# Fitting a helical minibinder to a glucokinase sheet

To bind the face of a β-sheet, a protein has to cover greasy side chains without stranding the charged ones beside them away from water. Here an 81-residue minibinder faces that problem on glucokinase from Burkholderiales. Every structure and outcome below is computed, and none has been checked by experiment.

Target: MSLPPFESPRLLADIGGTYARFTLEMAPGEFLHTRSLKCAEHADFHAAVTAYLSGLTTLALPPIKNAAVAIANPVSGDSVRMTNYHWQFSIEAMRERLGFDHLLVVNDFT

Starting binder: MEPSEKLIEAMRDLSEAFWEDIAKGGSSYLAKFSPEEIEALIKIMEEEEDDEDSPATIALKLYLIFAKKYLEQRKKLEESQ

Modelled complex:
Amino acid sequence: MSLPPFESPRLLADIGGTYARFTLEMAPGEFLHTRSLKCAEHADFHAAVTAYLSGLTTLALPPIKNAAVAIANPVSGDSVRMTNYHWQFSIEAMRERLGFDHLLVVNDFT
Amino acid sequence: MEPSEKLIEAMRDLSEAFWEDIAKGGSSYLAKFSPEEIEALIKIMEEEEDDEDSPATIALKLYLIFAKKYLEQRKKLEESQ
């Protein structure tokens, strides 16, 4: 049996060399709405996240406020740079643009 | 492939600590687990890591990074005692 749902779904992402993979954690250990997007088809990280979220609007979900993202590239302080498709951003600026309360970005090399 | 009951339980146990510690910017919720409990959860998650497209694999990668960083910090503190 599942635990109670989160107040709003948690967004989880794994950004690899070719694909950005997204899912929502609806309740602890319960995941729905998993999608893969091609990184090359999106101008930047904001565009990829926005494209994923736009596909969810018909579901009337509570607003997404919390996200955690694993990337295959180095994270230097607040700065993220992805070498395969030229995505660059500040984590804090991106959190503000997306309207999230919390945005964690971590490198999966360490 | 279907995640095992052990993997699902490990992810449930970590999920609240993961998100609360992200929100608070620390490790206070994860610290409620002993280092041995964290090591056991890591082993379960590593044994089940096999399907790149699975929703569980996306979260599993993040939870592993989170748990391993915490364990490294705990080991450094213990070495300085």

The binder lays helices 1 and 3 across the target's strands and neighbouring loops. From helix 1, Trp19 lies among target Phe6, Arg10, Leu12 and Asn66 to Ala68. From helix 3, Ile58 and Leu62 cover target Leu12, while Lys61 pairs with target Asp14 and Asp108. Each trial mutates the current lead, initially this design, and is compared with it.

## Trial 1: W19M+I22V+L62W

With W19M+I22V+L62W, predicted binding is greatly reduced. Met19 keeps only target Arg10 from the tryptophan's broad footprint, and Val22 loses target His102 and only grazes Leu104. Trp62 leaves the target's Ala68–Ala70 strand for the region around Asp14, Arg21 and Phe31, and the binder shifts. Lost bulk on one helix and added bulk on the other could both contribute.

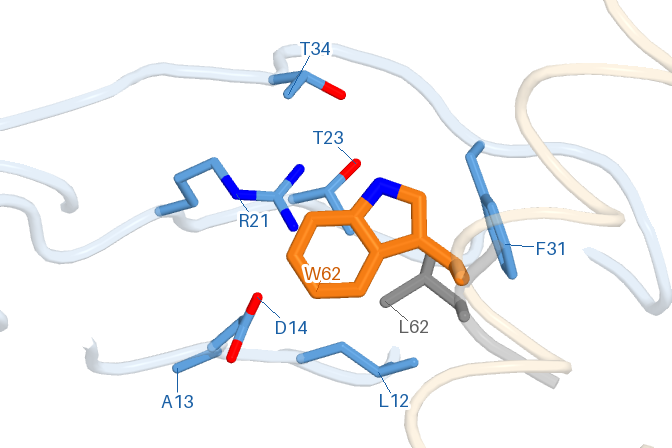
L62W near target Leu12, Asp14, Arg21 and Phe31, with the old binder laid onto the new pose, the old side chain gray, the new one orange and target residues blue. The close-ups each come from a single predicted structure, whose polar contacts are dashed; some don't hold up in repeat predictions, and the text doesn't count them.

## Trial 2: A59E+K61A+L62F

A59E+K61A+L62F ranks lower. On helix 3, Ala61 gives up the salt bridges to target Asp14 and Asp108, and Glu59 puts a carboxylate against target Phe31, a poor partner for it. Phe62 lies toward target Leu12, Ala13 and Asp14, away from Ala68–Ala70. The three effects cannot be separated here.

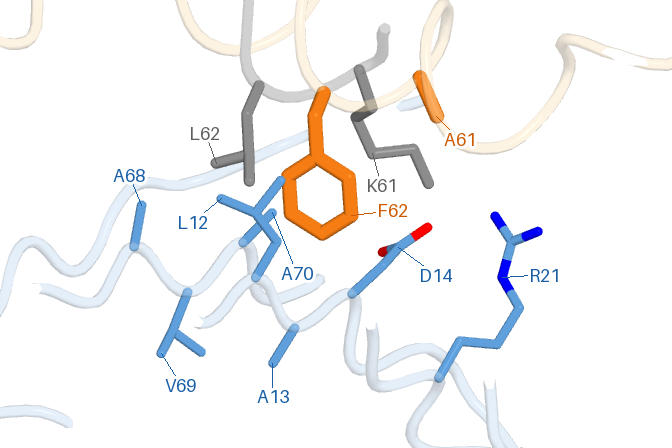
L62F and K61A with target Leu12, Asp14, Arg21 and Ala68–Ala70.

## Trial 3: M11F+A23G+A59V

M11F+A23G+A59V comes out far behind in the prediction. Binder Phe11 and Val59 both still meet target Phe31, and the valine adds Leu12, but Gly23 loses target His102. Helix 1 also lets go of target Leu3, Phe6 and Pro28. Crowding around Phe31 may dislodge it, or the flexible glycine may weaken the helix.

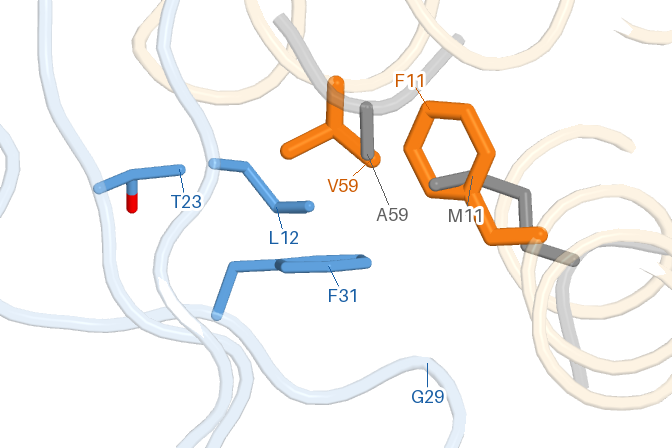
A59V and M11F with target Leu12, Thr23, Gly29 and Phe31.

## Trial 4: W19L+A59I+K61D

Predicted binding is sharply reduced by W19L+A59I+K61D, and no reliable placement of the binder emerges. The mutations remove the broad indole from helix 1, add bulk where Ala59 meets target Phe31, and put an acid where Lys61 pairs with two target aspartates. Any of these could be costly.

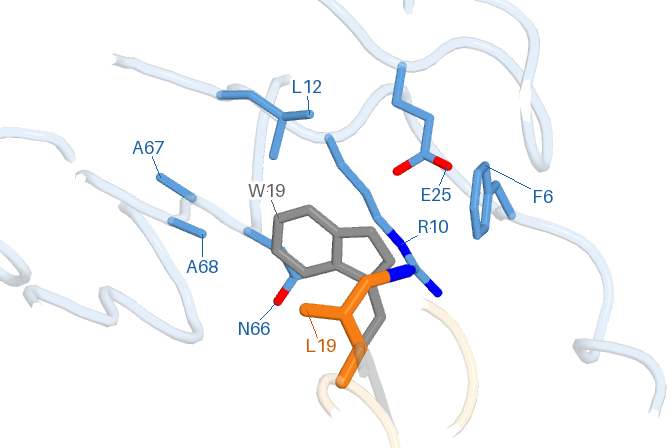
W19L with target Phe6, Arg10, Leu12, Glu25 and Asn66–Ala68.

## Trial 5: L62F

With L62F alone, predicted binding is improved. The ring keeps the leucine's contacts with target Leu12, Ala68 and Val69 and trades Ala70 for Leu104 and Val106, apparently covering more of this nonpolar patch. Binder Trp19 loses target Leu12 and its hydrogen bond to Glu25, so that bond seems dispensable. The setback in trial 2 therefore probably comes from the accompanying mutations. L62F is carried forward as the current lead.

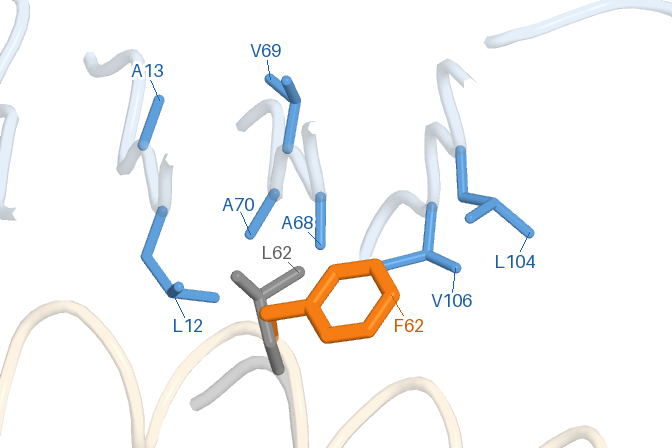
L62F with target Leu12, Ala68–Ala70, Leu104 and Val106.

## Trial 6: S15N

S15N ranks far lower. Ser15, on helix 1, hydrogen-bonds to target Glu25 and sits against Pro28, whereas asparagine only brushes target Arg10 and Glu25. The binder shifts, losing contacts with target Leu3, Phe6 and Phe31. Both side chains are polar, so the likely trouble is the amide's size and geometry in a tight space.

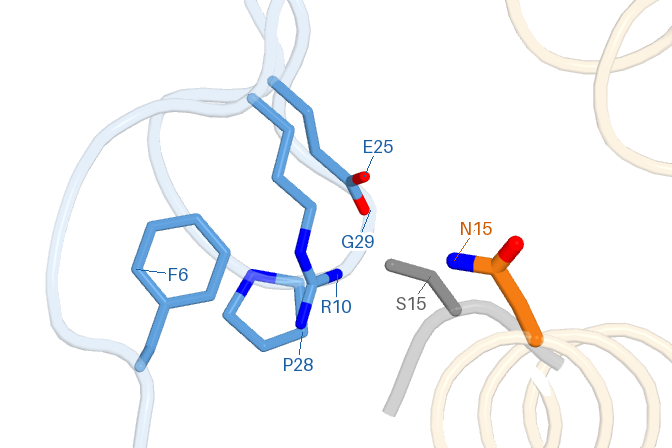
S15N with target Phe6, Arg10, Glu25 and Pro28.

## Trial 7: R12I+P55S+K69T

The prediction puts R12I+P55S+K69T far behind. Binder Ile12 keeps target Pro28 and adds Gly29, but loses Leu3 and the arginine's hydrogen bond to the Met1 backbone. At the far end of the helix 3 interface, Thr69 cannot reproduce the lysine's hydrogen bonds to target Asn107. Ser55 gains hydrogen bonds to target Thr23 and Thr34, but these do not rescue the combination.

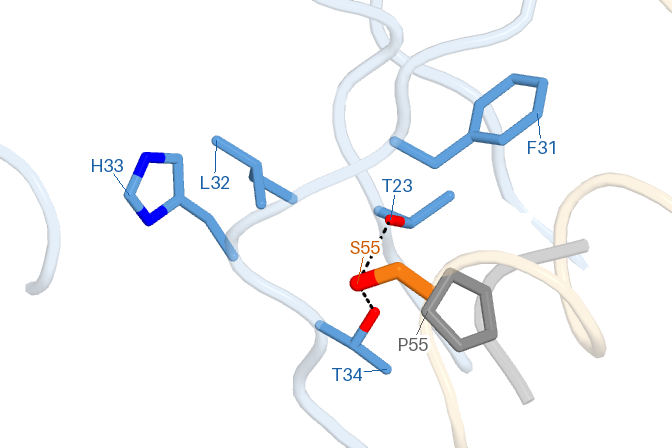
P55S with target Thr23, Phe31 and Thr34.

## Trial 8: I8L+M11L+E16R

I8L+M11L+E16R comes out ahead in the prediction. All three lie on helix 1, and the contacts do little to explain the gain. Position 8 has no lasting target contact before or after, Leu11 meets target Phe31 as methionine does, and Arg16 takes the glutamate's place against target Leu3 and Pro28. Elsewhere, binder Lys61 gains a salt bridge to target Asp14, absent in the preceding lead. No single mutation can be credited, and all three join L62F in the current lead.

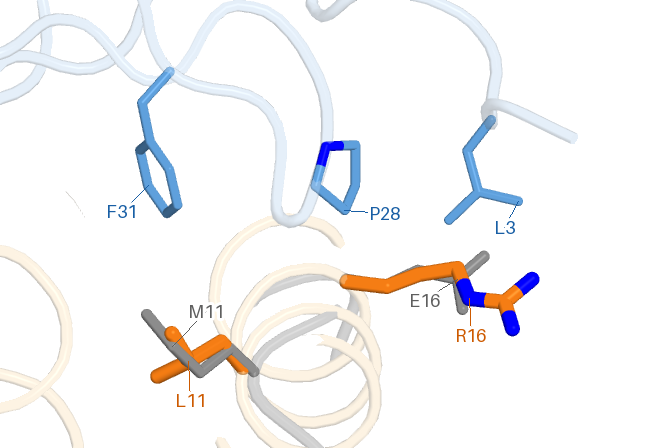
E16R and M11L with target Leu3, Pro28 and Phe31.

## Trial 9: A23E

A23E leaves predicted binding essentially unchanged. In the current lead, binder Ala23 has no persistent partner, while glutamate reaches target Arg10 and forms a salt bridge. An ion pair at the edge of an interface may only repay the cost of shedding water. The alanine stays.

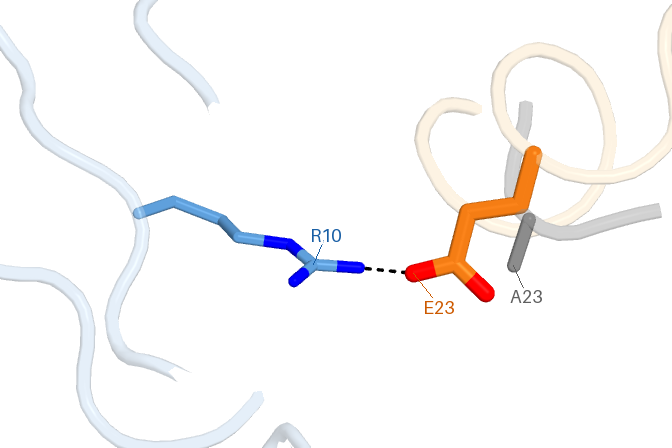
A23E with target Arg10.

## Trial 10: K69Q

K69Q ranks level with the current lead. Glutamine keeps the hydrogen bond to the backbone of target Asn107 and swaps the bond to its side chain for one to Thr110. This suggests that reach and a hydrogen-bond donor matter more here than charge. Lys69 is retained.

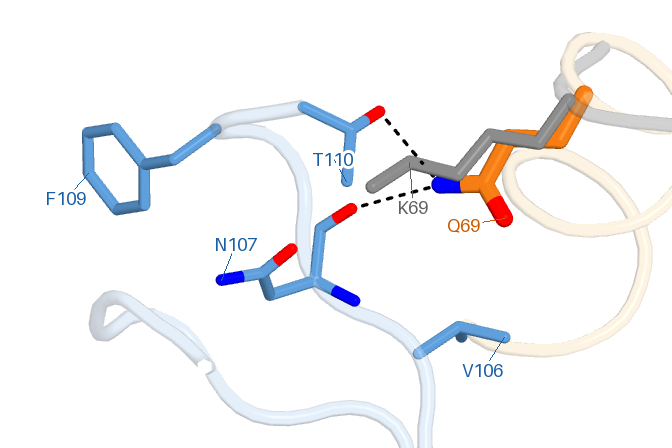
K69Q with target Val106, Asn107, Phe109 and Thr110.

## Trial 11: E20K+I58V+F62V

Predicted binding is reduced with E20K+I58V+F62V. Binder position 20 stays clear of the target, and Val58 keeps the isoleucine's partners, target Leu12, Ala13, Arg21 and Thr23. Val62 touches target Leu12 and Ala68 but no longer reaches Val69, Leu104 or Val106. Uncovering that patch is the likeliest cause, though it is not isolated.

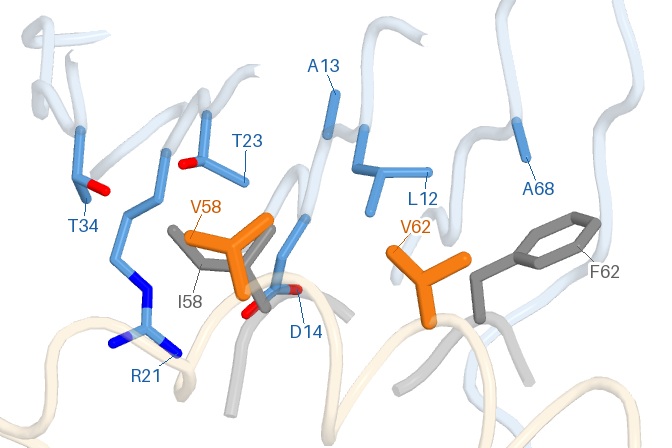
I58V and F62V with target Leu12, Ala13, Arg21, Thr23 and Ala68.

## Trial 12: R16E+I22M+F62Y

R16E+I22M+F62Y falls far behind in the prediction. Binder Glu16 keeps target Pro28 but loses Leu3, while Met22 adds target Leu104 to His102. Tyr62 trades target Leu104 for Ala70 and brings a hydroxyl to a nonpolar patch. The salt bridge from binder Glu52 to target Arg21 also goes, leaving several possible causes.

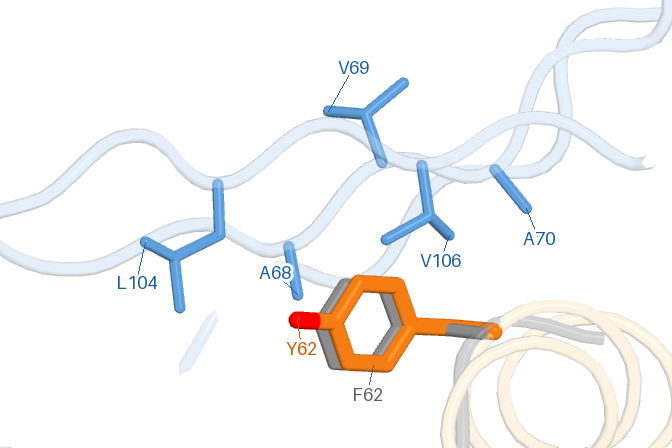
F62Y with target Ala68–Ala70, Leu104 and Val106.

## Trial 13: F62Y

On its own, F62Y ranks far lower, enough to account for trial 12. Tyrosine keeps all of the phenylalanine's partners and adds target Ala70, but its hydroxyl finds no hydrogen bond to the target. Burying it is probably expensive, and it may nudge the helix, since binder Glu52 loses its salt bridge to target Arg21 and Lys69 its bond to the target Asn107 backbone.

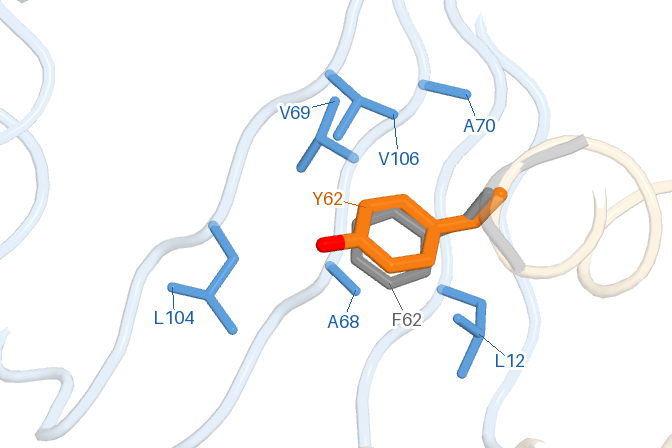
F62Y with target Leu12, Ala68–Ala70, Leu104 and Val106.

## Trial 14: W19L

Predicted binding is severely reduced by W19L alone, and the binder has no dependable docked position. In the current lead, the indole spans target Phe6, Arg10, Asn66 and Ala68. Leucine is hydrophobic too, but presumably too small to bridge them, which also fits the methionine in trial 1 and the leucine in trial 4.

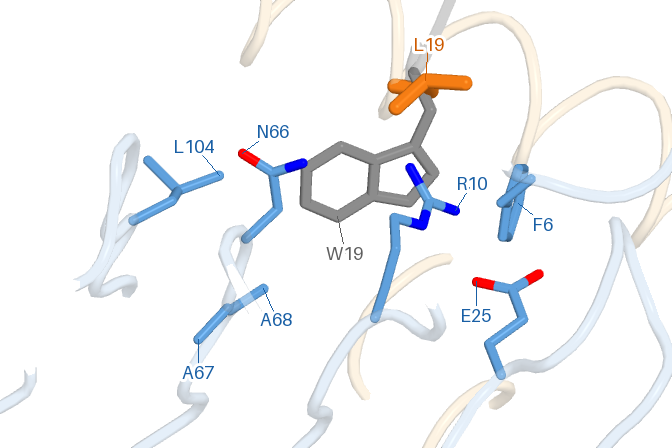
W19L with target Phe6, Arg10, Asn66 and Ala68.

## Trial 15: L11Y+R12P+K61Y

L11Y+R12P+K61Y ranks far below the current lead. Tyr61 reaches target Ala70, Asp108 and Thr110 and hydrogen-bonds to the Asn107 backbone, but forfeits the Asp14 salt bridge. Tyr11 keeps target Phe31 and adds Gly29, while Pro12 loses target Pro28 and removes a backbone hydrogen-bond donor from helix 1. A distorted helix or the lost ion pair could outweigh the new contacts.

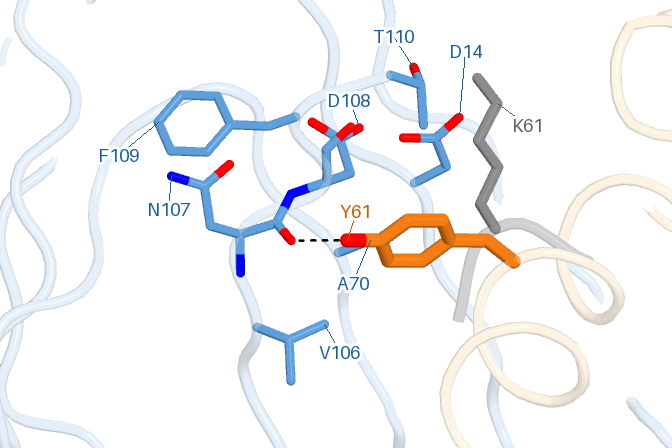
K61Y with target Asp14, Ala70, Asn107, Asp108 and Thr110.

## Trial 16: F62N

With F62N, predicted binding is drastically reduced, and no trustworthy complex is obtained. A small polar amide replaces the ring that covers target Ala68, Val69, Leu104 and Val106. It probably both leaves a void and carries polar atoms onto a surface that cannot satisfy them.

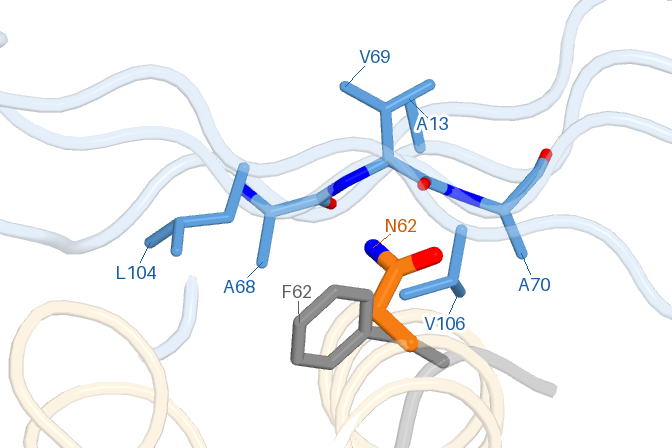
F62N laid onto the earlier design's pose, with target Ala68–Ala70, Leu104 and Val106.

## Trial 17: R16Q

R16Q makes no appreciable difference to predicted binding. Glutamine lies against target Leu3 and Pro28 just as arginine does, so the positive charge appears unnecessary and is unlikely to explain trial 8 by itself. Arg16 stays.

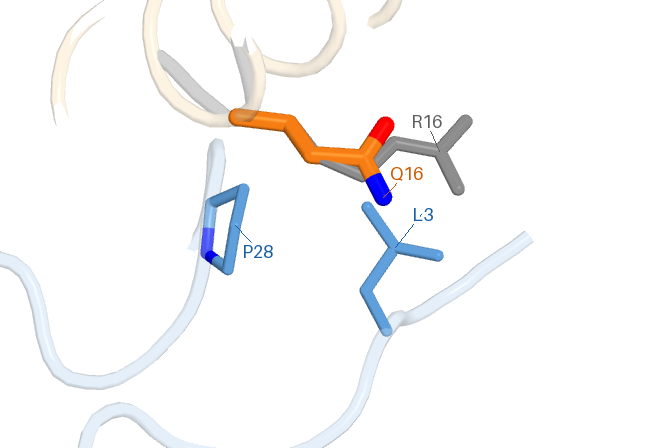
R16Q with target Leu3 and Pro28.

## The best design

The best design is the lead from trial 8, carrying I8L+M11L+E16R+L62F. It ranks far higher than the start, and its interface is predicted with confidence.

Final binder: MEPSEKLLEALRDLSRAFWEDIAKGGSSYLAKFSPEEIEALIKIMEEEEDDEDSPATIALKFYLIFAKKYLEQRKKLEESQ

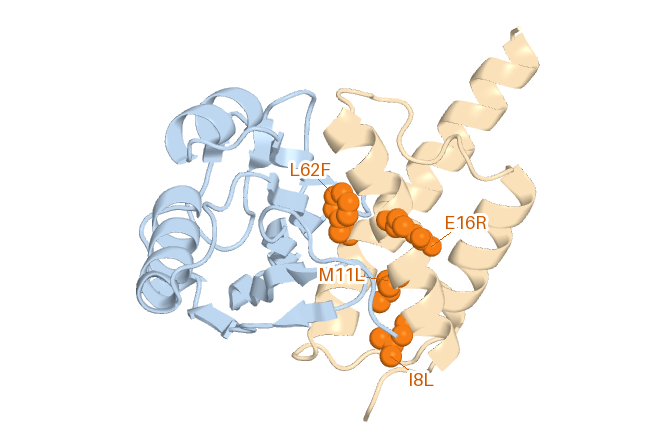
The whole final complex, with the target pale blue, the binder pale orange and side chains that differ from the start as orange spheres.

## What this target wants

The predictions favor two aromatic anchors on the binder. Position 19 wants the breadth of tryptophan to span target Phe6, Arg10, Asn66 and Ala68. Position 62 wants phenylalanine, large and wholly nonpolar, over target Ala68, Val69, Leu104 and Val106. Leucine serves less well there, tyrosine and asparagine fare much worse, and valine and tryptophan appear only in combinations that rank lower. Binder position 15 favors the small serine hydroxyl beside target Glu25 over asparagine.

On weaker evidence from combined mutations, the predictions favor keeping binder Leu11, Pro55 and Ala59 around target Phe31, Ile58 over target Leu12, Arg12 by target Leu3 and Pro28, and Lys61 opposite target Asp14. The rim is more forgiving, accepting glutamine at binder positions 16 and 69 and glutamate at 23 without gain. The main things to avoid are shrinking either anchor, adding polarity at 62 and enlarging 15, with caution also over glycine or proline within helix 1.